Q: What is the starting design, and how does it sit on its target, a YbaB/EbfC DNA-binding family protein from Micromonosporaceae?

Target: MWSDEAALDAAARRLDDWEAGFADRAQRARSLAARMRKLTGTAQSPDRSITATVDSSGRLLDLRLDESTRQHSAAQTARQVLATTRAAHADLLRQVTDATRDTLGDDPAGQAVIDAYRPGPGGTGA

Starting binder: SDEDEEALRILIIIFEVDIEDIFSGMSPKELAEIFGDEADVEEGLERIKRRFYEEIVKFLENQ

Here is the predicted structure of the unmutated complex.
């Protein structure tokens, strides 16, 4: 007697159910993509002399340095730029998290999307 | 477009989580009993994944 046919039928039905909901899921993903493409992360150094802006891919879009940075060595300014850029990435991740939860909810798929945008512990110099 | 590429990336992540959930509901023993050896199971899984990727691409191109 083939219990294998019952198990295969159940798997096929689960896939059919998943496919029936696919259009809604794809529409939510497209909506999320549109929101995320508009996001930028931004932060300032504590003395407000440095402002960093990163795009949704984490690339540096803009870096503003005030003339007041001349009060620091080049090495100090470089450390502040890196710290400010890390803060801009943290701001971006917060916005991605909010947008993903708003659009996909708190399920495992939503968490996987958030994780894909999270820099690792050893990211670009943390 | 860049927006379409981002949407595709998001959809692929969602799909792979959901497919793993569907198959995690079936034990490796159940899958092997249905498909035979591991090669049959692996081929069946890849065929299902490929069908789903095709649906994603069609949906994005028809928007």
């Amino acid at each position: 007697m083939w219990s294998d046919e019952a198990a295969l039928d159940a798997a096929a039905r689960r896939l059919d159910d998943w496919e029936a909901g696919f259009a809604d899921r794809a529409q939510r993903a497209r909506s999320l993509a549109a929101r995320m493409r508009k996001l930028t992360g931004t932060a300032q150094s504590p003395d407000r002399s440095i402002t960093a802006t990163v795009d949704s891919s984490g690339r540096l879009l803009d870096l503003r340095l005030d003339e007041s940075t001349r009060q620091h060595s080049a090495a100090q300014t470089a450390r502040q730029v890196l710290a400010t850029t890390r803060a801009a990435h943290a701001d971006l991740l917060r916005q991605v998290t909010d947008a993903t939860r708003d659009t996909l909810g708190d399920d495992p798929a939503g968490q996987a999307v958030i994780d894909a945008y999270r820099p690792g512990p050893g990211g670009t110099g943390a | 477009s860049d927006e379409d590429e981002e949407a595709l990336r998001i959809l692929i992540i969602i799909f792979e989580v959901d497919i793993e959930d569907i198959f995690s509901g079936m034990s490796p023993k159940e899958l092997a009993e249905i498909f035979g050896d591991e090669a049959d199971v692996e081929e069946g899984l890849e065929r299902i994944k490929r069908r789903f990727y095709e649906e994603i691409v069609k949906f994005l191109e028809n928007q």

A: All structures and binding effects here are computed predictions, not measurements. The binder has three helices. Helix 1 lays a largely hydrophobic face across the target, from R37 to R14, also reaching A109 and V113. Helix 3 covers target L15, W18 and F22, while helix 2 meets target L8.

Q: What happens with I10A, E33V and F35A in the binder?

A: I10, in helix 1, rests on target A29, L32 and A33. In helix 2, E33 has no steady contact and F35 grazes target L8. The mutant is predicted to bind more weakly, with no reliable placement. Shrinking two hydrophobic side chains may leave gaps at the interface or within the binder.

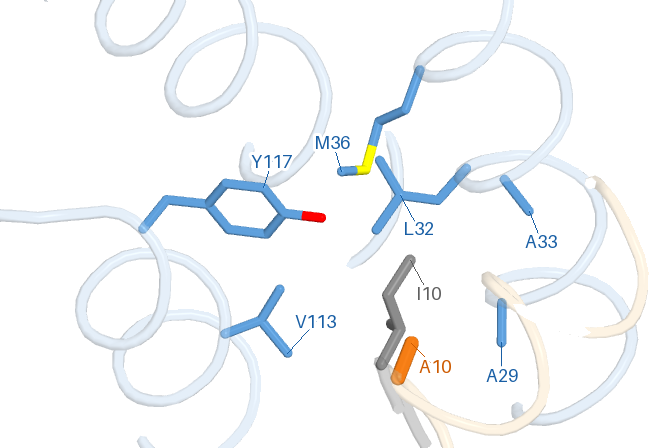
I10A near target A29, L32 and A33, with the old side chain gray, the new one orange and target residues blue. Throughout, dashed lines are the polar contacts of just the one model drawn; some don't hold up in repeat predictions, and the text doesn't count them.

Q: What about A7V, I10Y and I13Y, all in helix 1?

A: A7 touches target R30, I10 the patch around L32, and I13 target A112 and V113. Predicted binding is reduced, and the pose becomes uncertain. The tyrosines may be too bulky here.

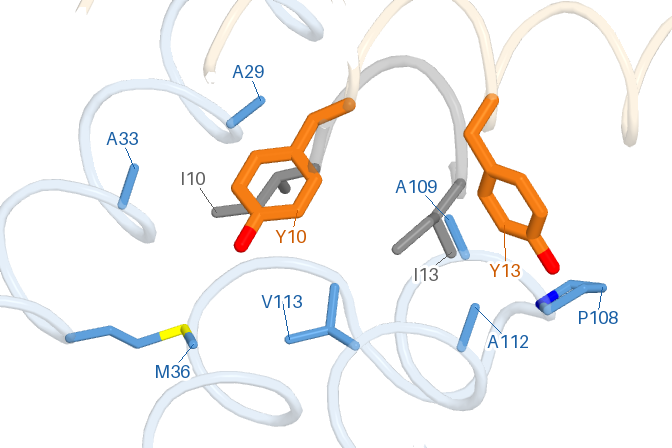
I10Y and I13Y near target A29, A33, A112 and V113.

Q: And E3D, I13A and V17L, along the same helix?

A: E3 lies against target A34 and R37, I13 against A112 and V113, and V17 against P108 and A109. The combination is expected to hurt. No dependable pose emerges, though lost packing at position 13 is one plausible cause.

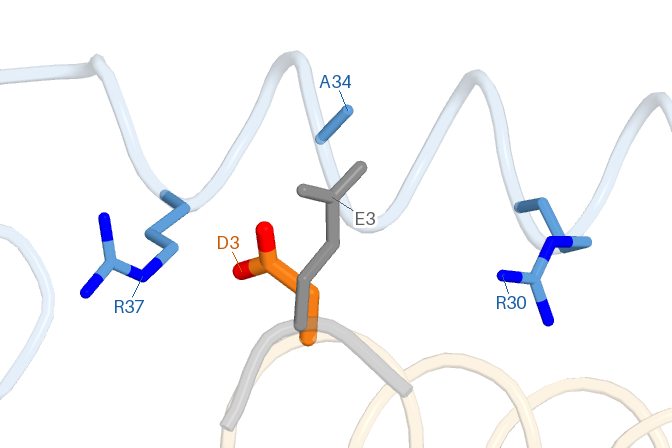
E3D near target R30, A34 and R37.

Q: What does D2Q do?

A: D2, in the opening loop, only brushes target R37. Predicted binding is essentially unchanged. Glutamine brushes it too, so the charge seems unimportant. The starting design remains the running best.

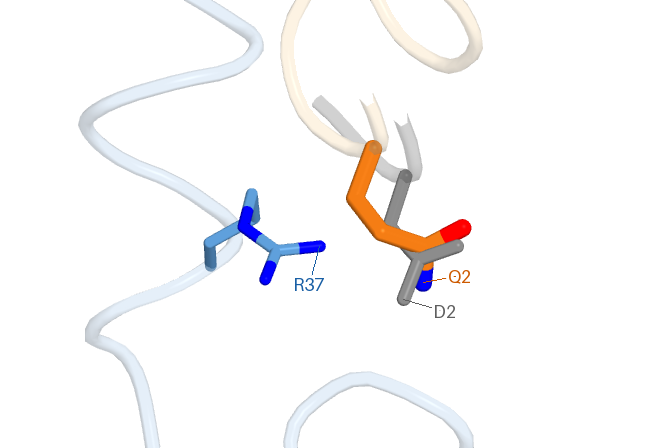
D2Q beside target R37.

Q: How do R9D, I22T and F52E fare?

A: In helix 1, R9 grazes target Y117 and I22 meets R14 and W18. F52, in helix 3, covers target W18 and F22. The mutant is predicted to diminish binding and has no convincing pose. A carboxylate is probably a poor partner for those aromatic rings, though it is not tested alone.

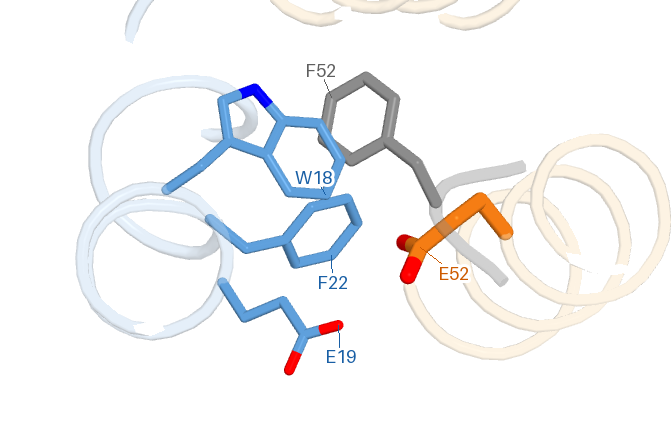
F52E near target W18, E19 and F22.

Q: What about D4E?

A: Binder D4, in helix 1, makes no lasting target contact. The mutation is predicted to be harmless, without a gain. The longer acid finds no steady partner either, and is not kept.

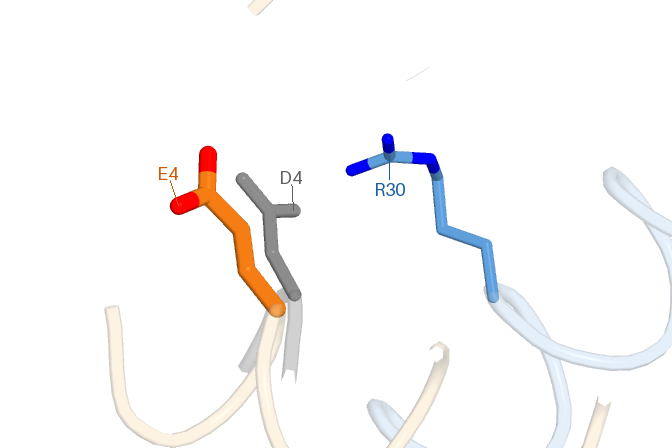
D4E near target R30.

Q: And A7Q?

A: Binder A7 sits against target R30. The mutation is predicted to boost binding. Glutamine reaches both A29 and R30, suggesting that alanine leaves space unfilled. This becomes the running best.

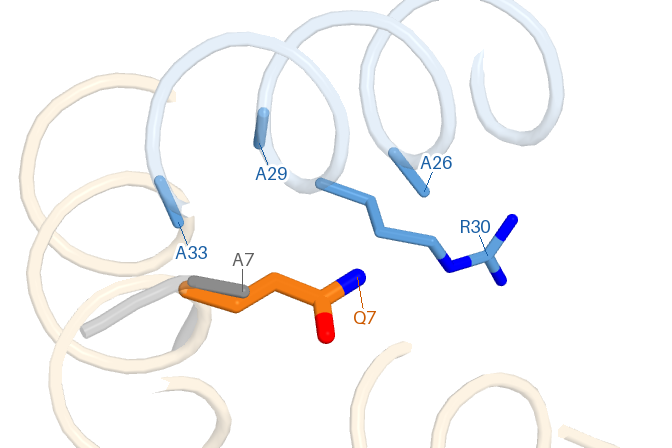
A7Q among target A26, A29, R30 and A33.

Q: What does D18M do to that design?

A: D18, in helix 1, packs against and hydrogen-bonds to target W18, and forms a salt bridge with R25. The mutant is predicted to bind more weakly. Its placement is uncertain, perhaps because methionine cannot replace those polar bonds. D18 stays.

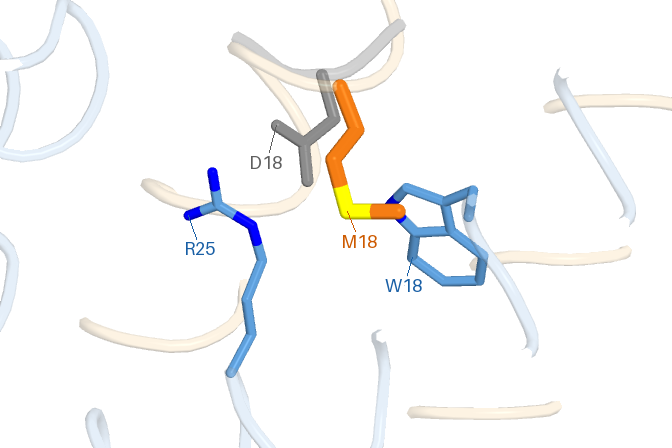
D18M near target W18 and R25, with the mutant laid onto the earlier design's pose.

Q: How about Q7L, E55L and I56V?

A: Q7 contacts target A29 and R30. In helix 3, E55 skims target F22 and I56 rests on it. Predicted binding is greatly improved. L7 and V56 keep those partners, while L55 spreads over target W18, E19 and F22. Leucine probably suits the rings better and removes an acid near E19, but the credit cannot be divided. All three enter the running best.

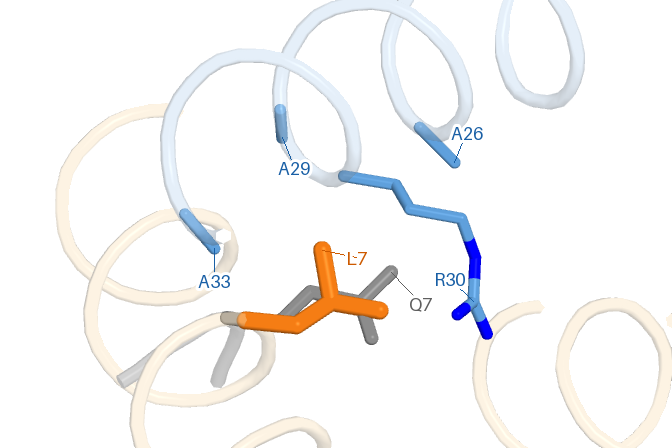
Q7L among target A26, A29, R30 and A33.

Q: What follows from E3T, E33Q and F59M?

A: E3 touches target R37, E33 grazes L8, and F59, in helix 3, spans target A26, Q27 and R30. Together they are predicted to be harmful. T3 and Q33 make only glancing contacts, and M59 retains just A26. The ring's broad coverage may be what is missing.

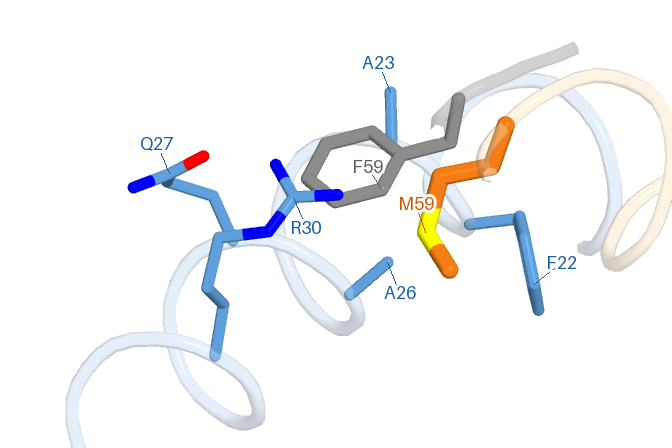
F59M near target F22, A26, Q27 and R30.

Q: And I19T, E33L and L55I?

A: I19, in helix 1, skims target L15, E33 skims L8, and L55 covers W18, E19 and F22. The mutant is predicted to bind far more weakly. I55 keeps the same partners and L33 settles on L8, but T19 loses contact and binder D21 loses its bonds to target R14. That end of helix 1 may have shifted.

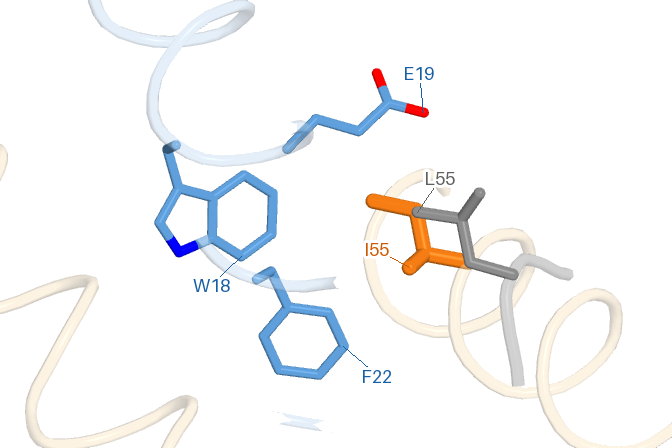
L55I against target W18, E19 and F22.

Q: What about R51K?

A: R51, in helix 3, forms a salt bridge with target E19. Predicted binding is about the same. Lysine preserves the bridge, so either positive side chain seems to serve. The running best keeps arginine.

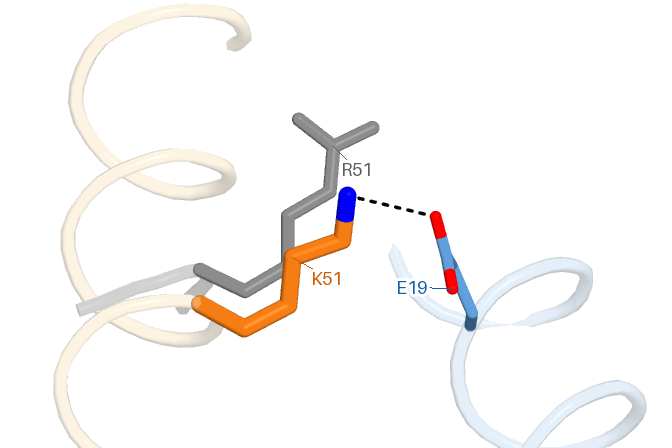
R51K beside target E19.

Q: How do S1P, E6I and D18M fare?

A: S1, at the binder's tip, has no steady partner. E6, in helix 1, touches target A33 and can hydrogen-bond to Y117, while D18 meets target W18 and R25. The mutant is predicted to bind more tightly and becomes the running best. P1 brushes target R37 and the D55–S57 loop, I6 lies on A33, M36 and R37, and M18 on L15 and W18. Binder E3 gains a salt bridge with target R30. Since D18M alone is predicted to hurt an earlier design, added hydrophobic packing may now offset its cost, or its companions may supply the gain.

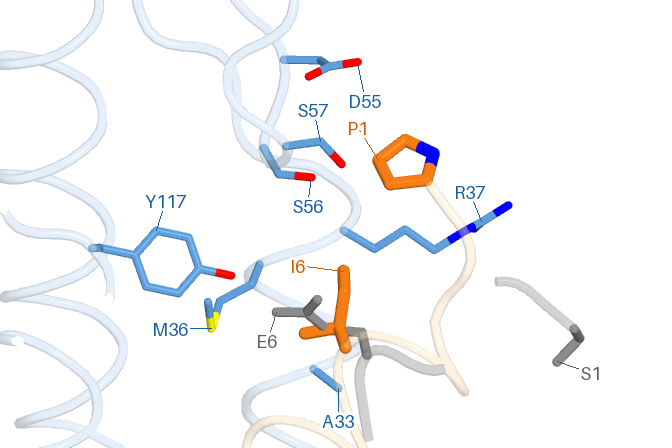
E6I and S1P near target A33, M36, R37 and D55–S57.

Q: What happens with I10L, M26A and D37G?

A: I10 sits on target A29, L32 and A33. In the binder's loops, M26 grazes target A11 and D37 has no steady contact. Predicted binding is sharply reduced. L10 additionally reaches target M36 and V113, but A26 and G37 in the binder hold no contact. Binder E3 and D4 lose their salt bridges to target R30, and L11 leaves A29, suggesting that helix 1 is displaced.

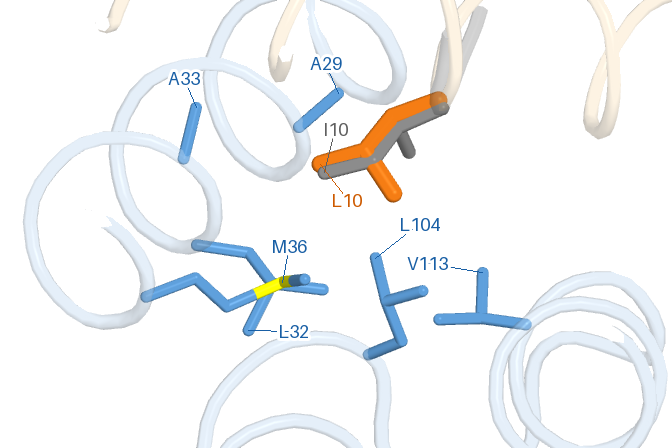
I10L near target A29, L32, A33, M36 and V113.

Q: And I10L with K29E and Y53R?

A: I10 has the same partners, while K29 in helix 2 and Y53 in helix 3 have no steady ones. This set is expected to hurt greatly. Leucine again extends to target M36 and V113, the other new residues stay unengaged, and the same contacts with R30 and A29 vanish.

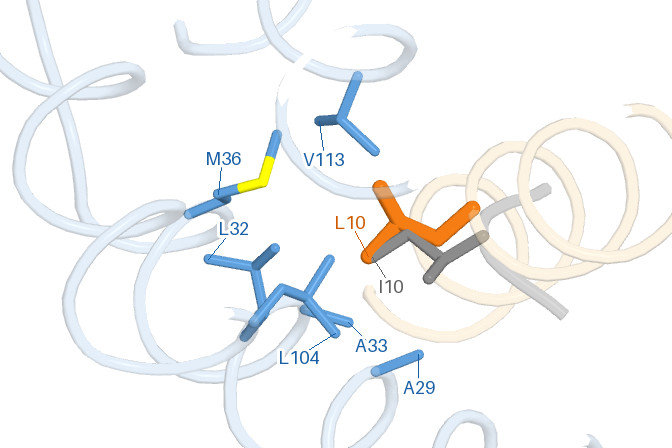
I10L among target L32, M36, L104 and V113.

Q: What about I10L with I19V and I34T?

A: Besides I10 on its patch, I19 now lacks steady contact, and I34, in helix 2, rests on target L8. The mutant is predicted to be very harmful. L10 reaches farther as before, V19 stays unengaged, and T34 merely skims target D4 and A7. The E3 bridge and L11's contact with target A29 disappear again, and binder F15 leaves W18, so packing may suffer at several sites.

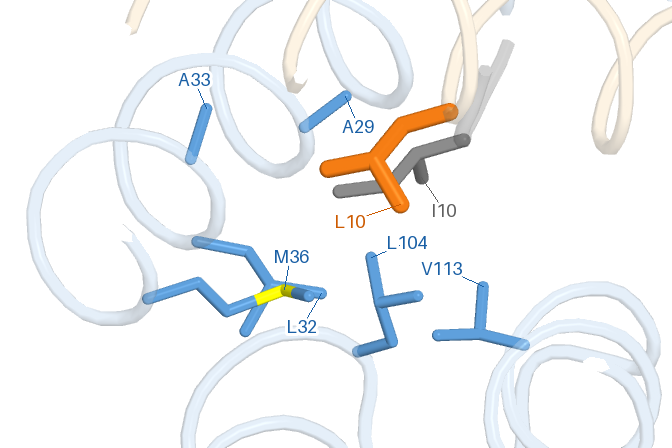
I10L with target A29, L32, A33 and M36.

Q: And I10L with E38A and R51K?

A: I10 rests on its usual patch, E38 in helix 3 has no steady contact, and R51 pairs with target E19. The mutant is predicted to diminish binding substantially. K51 keeps its bridge and A38 stays unengaged, while L10 comes with the familiar losses at target R30 and A29. With R51K predicted to be harmless earlier, the recurring I10L is the likeliest cause, although it is never isolated. Its different branching may reposition the helix, so touching more residues need not mean a better fit.

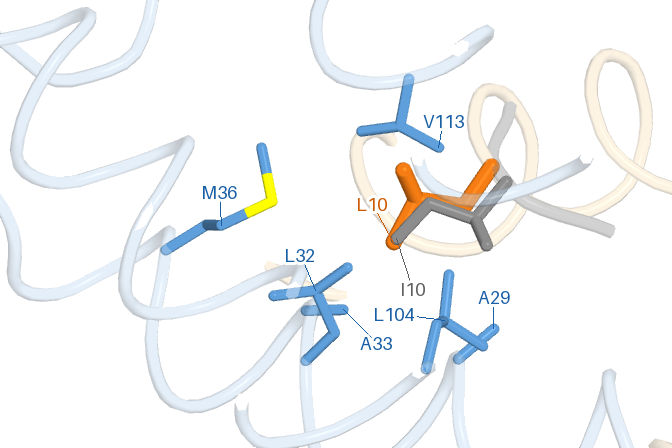
I10L beside target A29, A33, M36 and V113.

Q: What do P1S, I22Q and F23G do?

A: P1 brushes target R37 and the D55–S57 loop. At the end of helix 1, I22 contacts target A11, R14 and L15, and F23 grazes L15. The mutant is predicted to bind much more weakly. None of the new residues holds a contact, and binder E3, D4 and L7 lose target R30. Removing hydrophobic bulk and adding a flexible glycine probably loosens the helix.

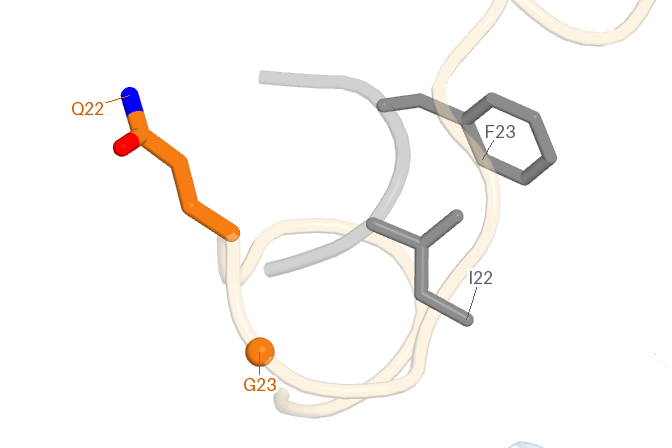
I22Q and F23G, with the old binder laid onto the new pose and no target residue close enough to draw.

Q: Which design is best overall?

A: It carries S1P, E6I, A7L, D18M, E55L and I56V. It is predicted to bind far more tightly than the start, with a confidently modelled interface.

Final binder: PDEDEILLRILIIIFEVMIEDIFSGMSPKELAEIFGDEADVEEGLERIKRRFYELVVKFLENQ

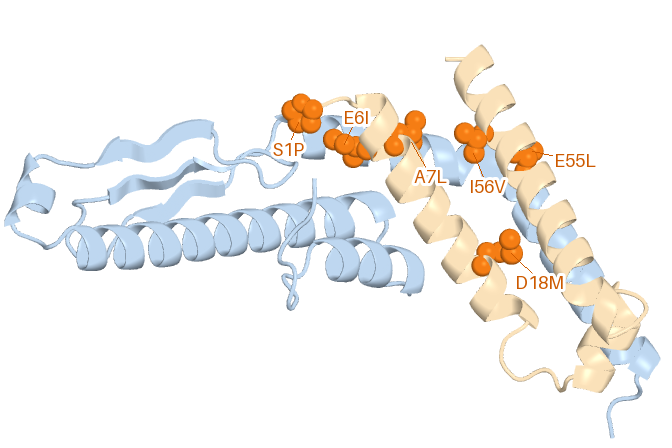
The final complex, with the target pale blue, the binder pale orange and side chains that differ from the start as orange spheres.

Q: What does this target want from a binder?

A: The predictions favor a continuous hydrophobic face on helix 1. Binder I6, L7, I10 and L11 cover the target from A26 to R37, with position 7 preferring more than alanine. I13 and V17 cover the patch from target P108 to V113, and F15, M18 and I22 the region around L15 and W18. On helix 3, they favor aromatic F52 and aliphatic L55 and V56 around target W18 and F22, with F59 reaching toward R30.

Complementary charges border this surface: binder E3 and D4 pair with target R30, D21 with R14, and arginine or lysine at 51 with E19.

The predictions argue against replacing isoleucine at 10, even with leucine, against small or polar substitutes at 13, 22, 34 and 52, and against losing the ring at 59, though all that evidence comes from combined mutations. They also disfavor giving up D18's polar bonds without added packing elsewhere.